# Nanobody edits against ThiS

The target is the bacterial thiamine biosynthesis protein ThiS: MLNISVNNQEFSVAEDCNLVQLILAAGFADQRIALAVNGEFVPKAQYSTTQLSQRDRVDIVKPIGGG

The starting nanobody, numbered sequentially along its chain, is: QVQLVESGGGSVQAGGSLRLSCAASGNTYSIKAMGWFRQAPGKEREGVAALSGFGVLTYYADSVKGRFTVSLDNAKNTVYLQMNSLKPEDTALYYCAAADIASYLVLYRPSLYDYWGQGTQVTVSA

Here is the predicted structure of the unmutated complex.
């Protein structure tokens, strides 16, 4: 299990968890989002191949003011 | 639509262990998160441990990290709470809860849970 943060809240994830699985479990499925790992933007095309490491900081945001 | 039944509560001495179980029945297909909350007399209900996305994302309260482990048996629609190194301050009524939504917020916010069990008492004596 990896200890990571999502939007400044600590969680545990499986070591083989990719960002597609994380986005789904965190409740952002089918949403327009921006995602960063440790302050580095991750394009949507890389979600399924991006692996997490211990103590990674994941930030997931939705556009503000849009509909 | 969903019924939750807790079991495994009881009395133990400090340092002891208990394993709680929560079996879900009914329309369990809709469940996206399950977790454990507790309430001691005179205190607010607080989150203990929870899972979202069939165990992909797991939450623990700081007060229980390293001592408690939440796990899920998908085939049985049952969530467990293994409680080790119990302390008197762990004494509380423990509730199982389930939610129809997946969200990182649901894992520690009781107001987002749709279904609740009746609770099982855990008492830890010094």

All structures here are predicted, and every binding outcome is computed from their interfaces rather than measured.

## Trial 1: A102L

The binder's Ala102, in CDR3, grazes target residues Leu24 to Gly27 at the end of a helix. Leucine is predicted to be tolerated, with no clear gain, so the starting design remains the template. Leu102 rests against the target's Leu24, Ala25 and Gly27, while the binder's Tyr104 and Tyr108 reach target Val6 and Phe11, respectively. More contact does not necessarily make a better interface.

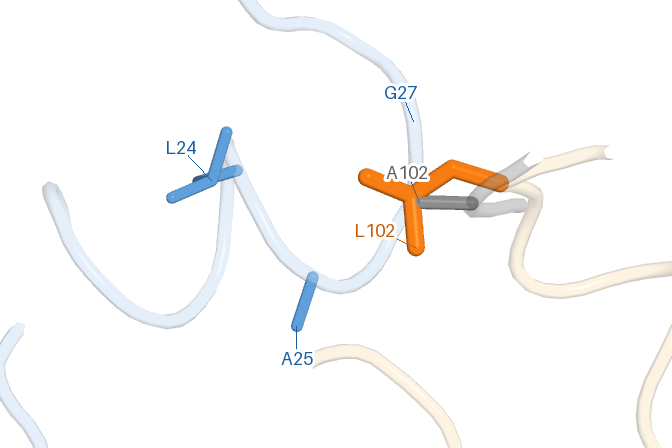
A102L beside Leu24, Ala25 and Gly27, with the old side chain gray, the new one orange and target residues blue. Each close-up shows one of several predicted models, with close polar atoms joined by dashes; the text goes by what most predictions agree on, which may be fewer bonds.

## Trial 2: G53N/S103I

The binder's Gly53 (CDR2) brushes target Ala25, and its Ser103 (CDR3) skims target Ala25 to Gly27. The modelled interface deteriorates sharply, leaving no reliable pose. Either small residue may occupy a space too tight for its replacement.

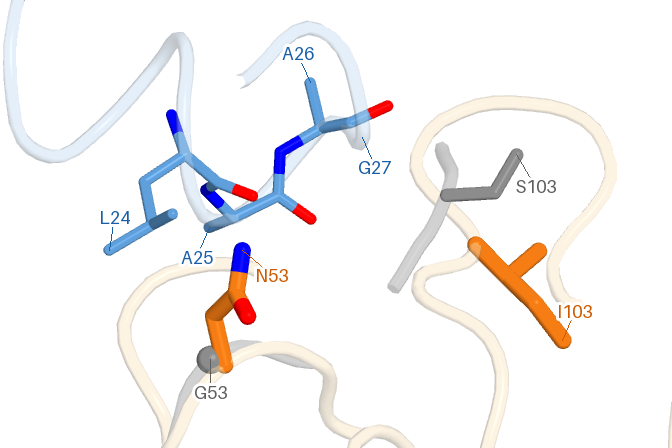
G53N/S103I laid onto the template's pose, near target Leu24 to Gly27.

## Trial 3: V56T/S103A/L107G

The binder's Val56 (CDR2) lies against target Gln21 and Ala25, Ser103 borders the helix end, and Leu107 (CDR3) touches target Phe11. The combination is predicted to be highly damaging, and its placement is uncertain. Nonpolar surface and a hydroxyl at 103 are removed together, so the cause is unresolved.

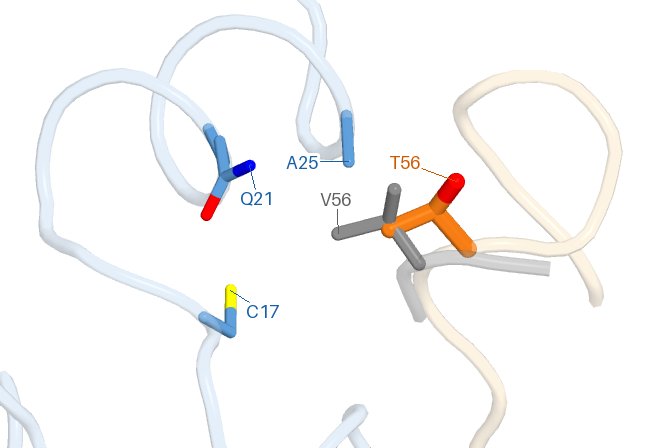
V56T with target Cys17, Gln21 and Ala25.

## Trial 4: S52Y/L57V/L107W

In CDR2, Ser52 hydrogen-bonds to the backbone of target Ala25, and Leu57 nestles against target Phe11, Ala25 and Ala26. The binder's Leu107 also meets Phe11. This variant is computed to be very unfavorable, with no dependable pose. The aromatics may crowd the interface, or valine may fit less well than leucine.

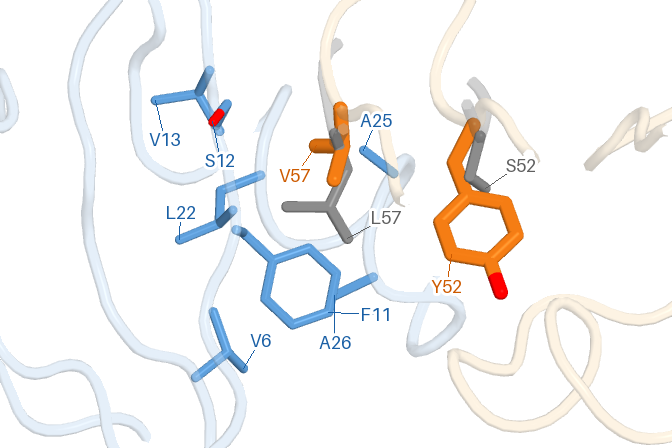
L57V and S52Y around target Phe11, Leu22, Ala25 and Ala26.

## Trial 5: F54D

The binder's Phe54, in CDR2, makes no steady target contact. Aspartate is predicted to strengthen binding greatly, and this design becomes the template.

Asp54 only grazes target Leu24 and Ala25. The binder's Ser52 loses its hydrogen bond, while Tyr104 and Tyr108 gain the contacts that brought no benefit in trial 1. Contacts therefore explain little. Replacing an unused hydrophobic ring with a small, readily hydrated group may favor a suitable loop shape.

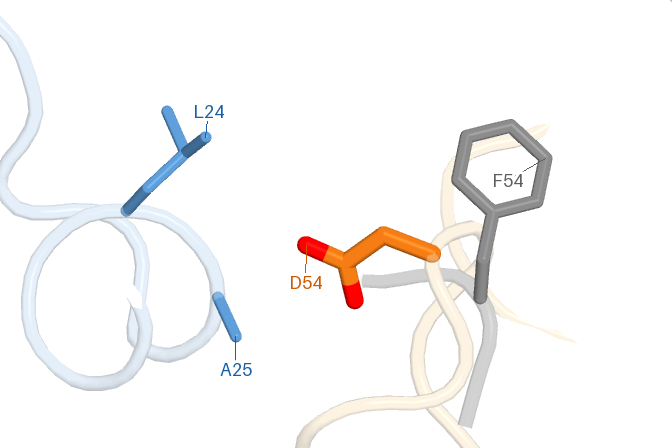
F54D beside target Leu24 and Ala25.

## Trial 6: L57F/Y104I

The template's Leu57 touches target Phe11, Leu22, Ala25 and Ala26. Its Tyr104 (CDR3) lies against target Val6, Asn7, Phe11, Ala26 and Phe28, hydrogen-bonding to Asn7 and, backbone to backbone, to Ala26. The modelled interface deteriorates severely, and no convincing pose emerges. Both replacements are hydrophobic, which suggests that shape or hydrogen bonding also matters here.

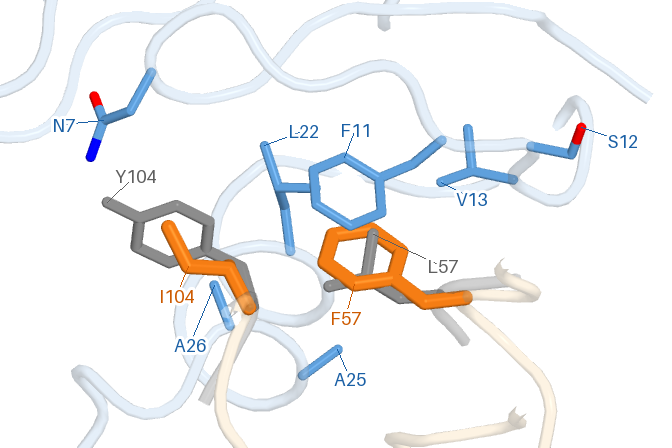
Y104I and L57F near target Asn7, Phe11, Leu22 and Ala26.

## Trial 7: D54E/S103R/L107V

The binder's Asp54 and Ser103 lightly touch the target's helix end, and Leu107 contacts target Phe11. These edits are predicted to weaken binding greatly, leaving the pose in doubt. Arginine's bulk at 103 is a plausible cause, though the other edits may contribute.

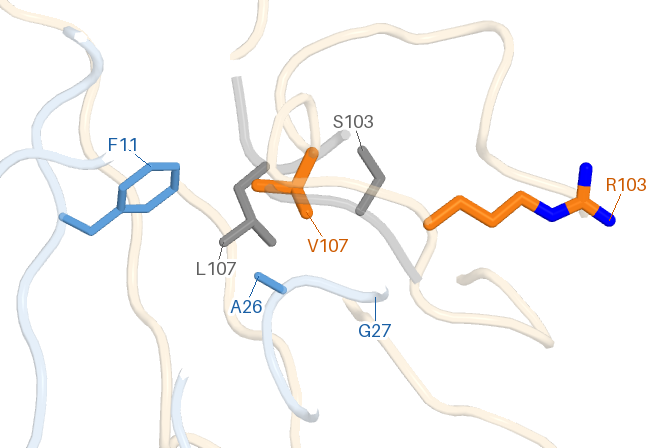
S103R and L107V with target Phe11, Ala26 and Gly27.

## Trial 8: V56I/S103L/Y104W

The binder's Val56 leans on target Gln21 and Ala25, Ser103 flanks target Gly27, and Tyr104 bridges target Phe11 and Phe28. The set is computed to be strongly unfavorable, without a trustworthy pose. Every edit adds volume, perhaps more than these surfaces can accommodate.

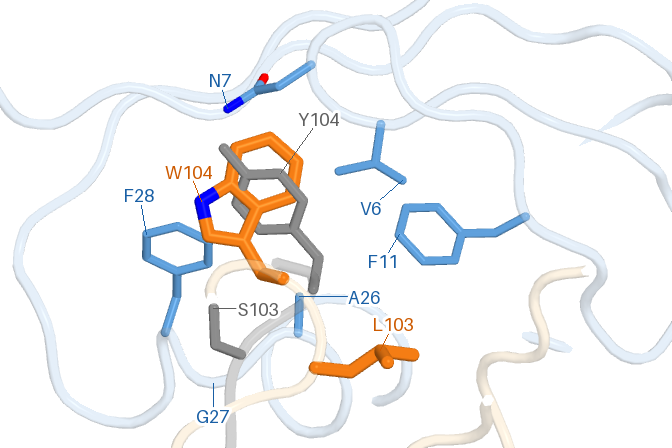
Y104W and S103L near target Asn7, Phe11, Gly27 and Phe28.

## Trial 9: S52L/S103D/Y104W

The template's Ser52 brushes target Ala25, Ser103 skirts the same helix end, and Tyr104 hydrogen-bonds to target Asn7 and Ala26. The result is predicted to be severely damaging, with no settled placement. As in trial 8, tryptophan comes with a change at 103, so their effects cannot be separated.

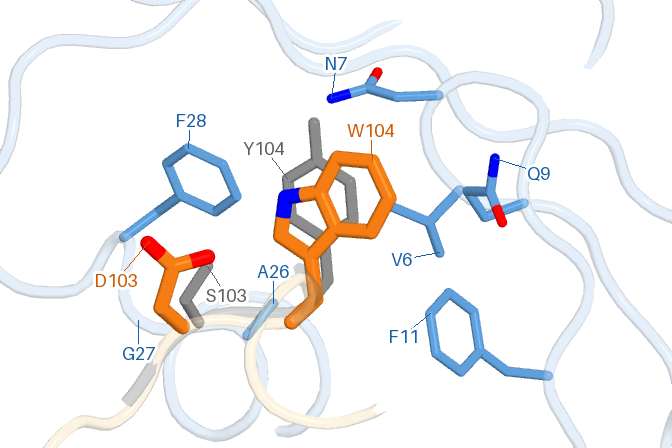
Y104W and S103D near target Asn7, Phe11, Ala26 and Gly27.

## Trial 10: Y104I/L107P/Y108F

In the binder's CDR3, Tyr104, Leu107 and Tyr108 all touch target Phe11, and Tyr108 also meets target Gln9. The modelled interface deteriorates markedly.

Ile104 keeps only the Phe11 contact and loses the hydrogen bonds to target Asn7 and Ala26. Pro107 merely grazes Gln9, and Phe108 has no steady partner. New contacts elsewhere, including binder Leu105 with target Val6, apparently cannot offset the loosened grip of CDR3.

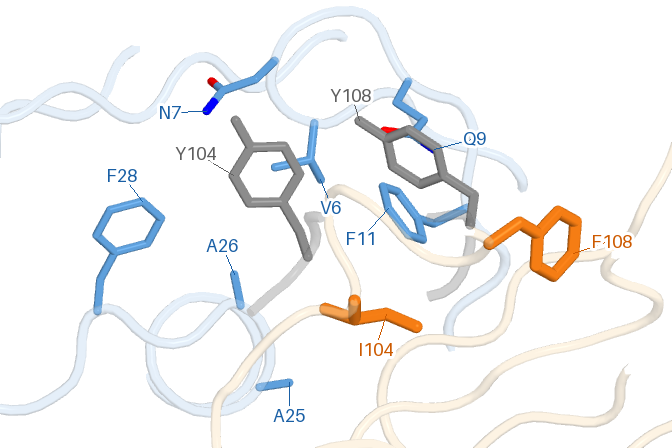
Y104I and Y108F around target Asn7, Gln9, Phe11 and Phe28.

## Trial 11: S52R/Y59G

In CDR2, Ser52 lightly touches target Ala25, and Tyr59 rests on target Phe11. The pair is predicted to weaken binding substantially.

Arg52 hydrogen-bonds to the Ala25 backbone, but Gly59 only brushes target Glu10. The binder's Tyr104 also loses target Val6 and Phe11, and Val56 loses target Gln21. Reduced packing around Phe11 probably outweighs the added bond.

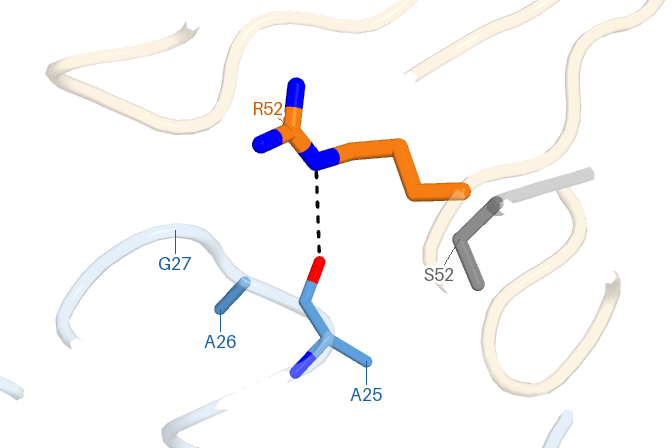
S52R beside target Ala25, Ala26 and Gly27.

## Trial 12: S52T/T58I/S111D

The binder's Ser52 grazes target Ala25, Thr58 (CDR2) forms a backbone hydrogen bond with target Ser12, and Ser111 (CDR3) has no steady contact. Together the edits are predicted to be advantageous, and they pass into the template.

Thr52 now presses against Ala25. Ile58 retains the backbone bond and adds side-chain contact with Ser12, as suits a β-branched residue beside a strand. Asp111 stays clear of the target. Snugger CDR2 packing is a likely explanation, though no edit is isolated.

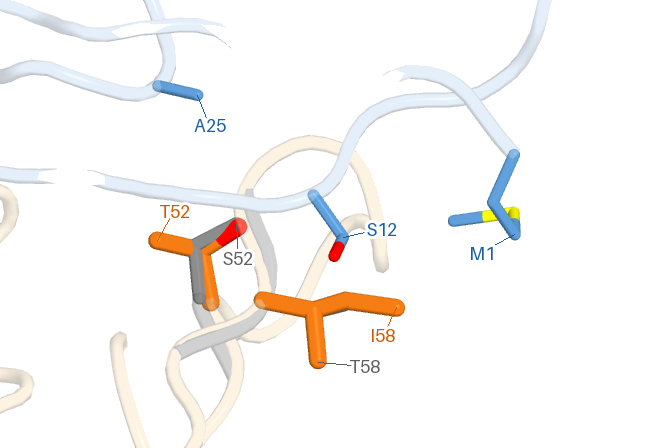
T58I and S52T with target Met1, Ser12 and Ala25.

## Trial 13: L57F/S103D

The binder's Leu57 sits between target Phe11 and the helix bearing Leu22, Ala25 and Ala26, while Ser103 borders that helix's end. The pair is computed to be highly unfavorable and yields no reliable pose. A rigid ring may not fit at 57, or aspartate may sit poorly near the target's backbone carbonyls.

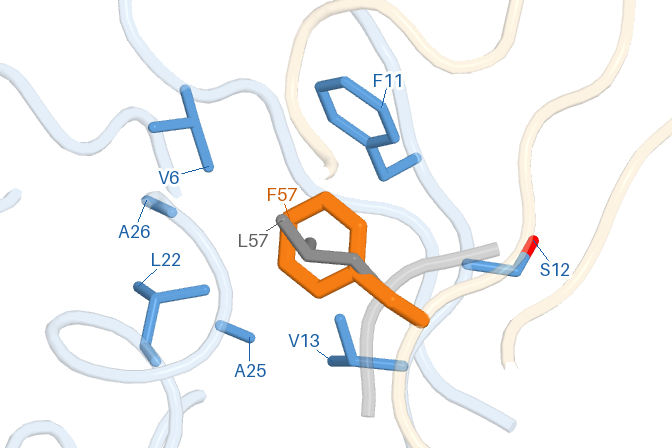
L57F among target Phe11, Leu22, Ala25 and Ala26.

## Trial 14: L57D/I58F/L107Y

The binder's Leu57 and Leu107 contact target Phe11, and Ile58 runs alongside target Ser12. The modelled interface deteriorates drastically, and its arrangement becomes uncertain. Burying a charge in leucine's nonpolar surroundings would be costly, although the added rings could also interfere.

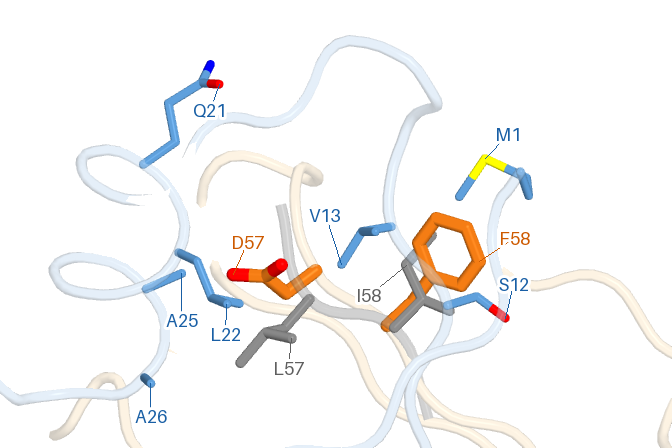
L57D and I58F laid onto the template's pose, near target Ser12, Leu22 and Ala25.

## Trial 15: L57Y

The binder's Leu57 occupies the patch formed by target Phe11, Leu22, Ala25 and Ala26. Tyrosine is predicted to be very damaging, with no credible pose. Because this edit stands alone, the loss belongs to position 57. The site probably needs leucine's particular size and nonpolar shape.

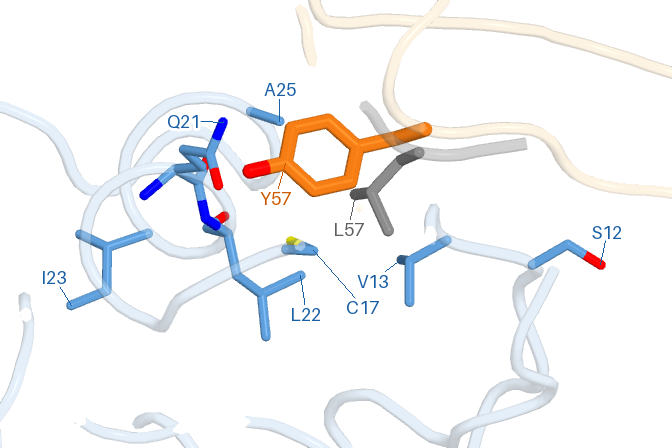
L57Y laid onto the template's pose, near target Val13, Leu22 and Ala25.

## Trial 16: L57N/S103R

The binder's Leu57 covers that same patch, and Ser103 skims target Ala25 to Gly27. The pair is predicted to weaken binding greatly, and the pose is again doubtful. Asparagine resembles leucine in outline but is polar, so it may suit the patch poorly. Arg103 is an equally possible cause.

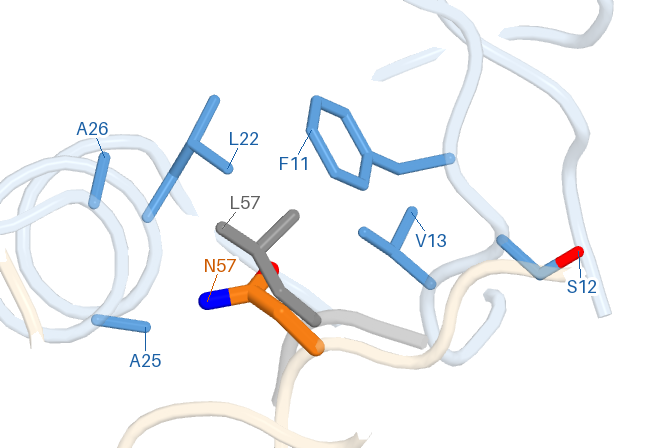
L57N near target Phe11, Leu22, Ala25 and Ala26.

## Trial 17: A102L

In the current template, Ala102 still only brushes target Leu24 to Gly27. Leucine is predicted to be tolerated, with essentially no change, and is not carried forward. Leu102 contacts target Ala25. As in trial 1, this position seems to offer room but little reward.

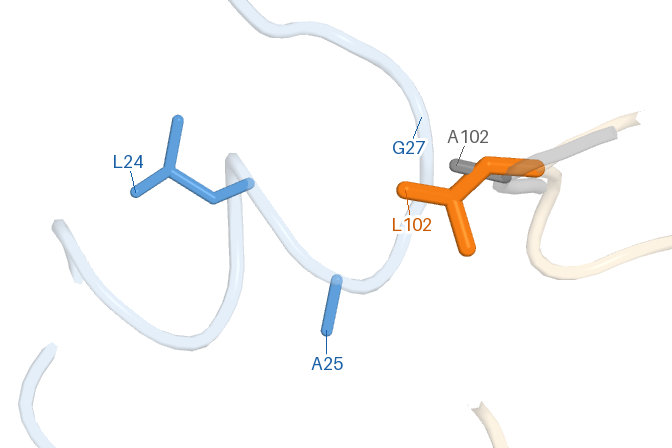
A102L beside target Leu24, Ala25 and Gly27.

## Trial 18: L105E/L107G

In CDR3, Leu105 has no steady target contact, while Leu107 touches target Phe11. The modelled interface improves, and both edits are kept.

Neither new residue steadily contacts the target. The binder's Thr52 trades packing for a hydrogen bond to the backbone of target Ala25, and Ala102 settles against that residue. Tyr104 loses its contact with target Val6 and its hydrogen bond to Asn7. These exchanges do not clearly explain the gain. Glutamate may suit an exposed position, or glycine may let the loop relax, though it also appeared in the unfavorable trial 3.

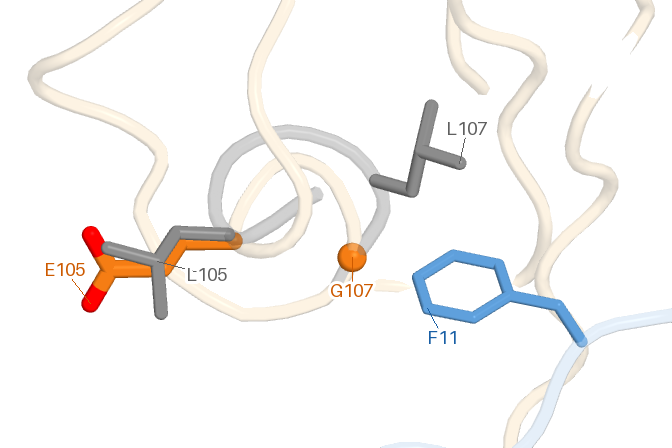
L107G and L105E with target Phe11.

## The final design

The best design overall carries S52T/F54D/T58I/L105E/L107G/S111D. It is predicted to bind far better than the start, and its interface is modelled with confidence.

Its sequence is: QVQLVESGGGSVQAGGSLRLSCAASGNTYSIKAMGWFRQAPGKEREGVAALTGDGVLIYYADSVKGRFTVSLDNAKNTVYLQMNSLKPEDTALYYCAAADIASYEVGYRPDLYDYWGQGTQVTVSA

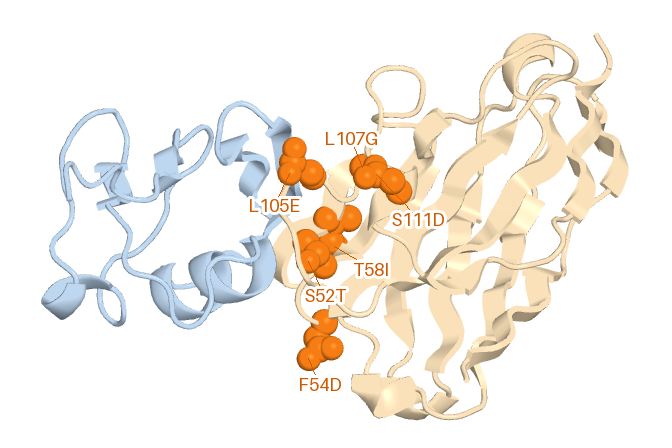
The final complex, with the target pale blue, the binder pale orange and side chains that differ from the start as orange spheres.

## What ThiS wants from a binder

The predictions favor nonpolar and aromatic cover for the target's Phe11, Ala25 and Ala26. The binder's Leu57 touches this whole patch, Tyr59 adds to the cover of Phe11, and Tyr104 spans target Asn7, Phe11 and Phe28 while hydrogen-bonding to the Ala26 backbone. Every variant altering these binder positions fares much worse, although only L57Y is tested alone.

Around this core, the models favor compact threonine at binder position 52 and valine at 56 against the helix, and isoleucine at 58, whose backbone pairs with target Ser12. The binder's Tyr108 meets target Gln9, and its framework Lys65 forms a salt bridge with target Glu10, despite the like charge of binder Asp62 nearby.

At the margins, the predictions favor aspartate over phenylalanine at binder position 54. They accept acidic residues at 105 and 111 and glycine at 107 in the combinations tried, and show no benefit from leucine at 102. They argue against rings or polar groups at 57, large residues at 52, and removing the rings at 59 and 104. The binder's Ser103 is also best left alone, since every variant changing it loses a reliable pose, albeit always alongside other edits.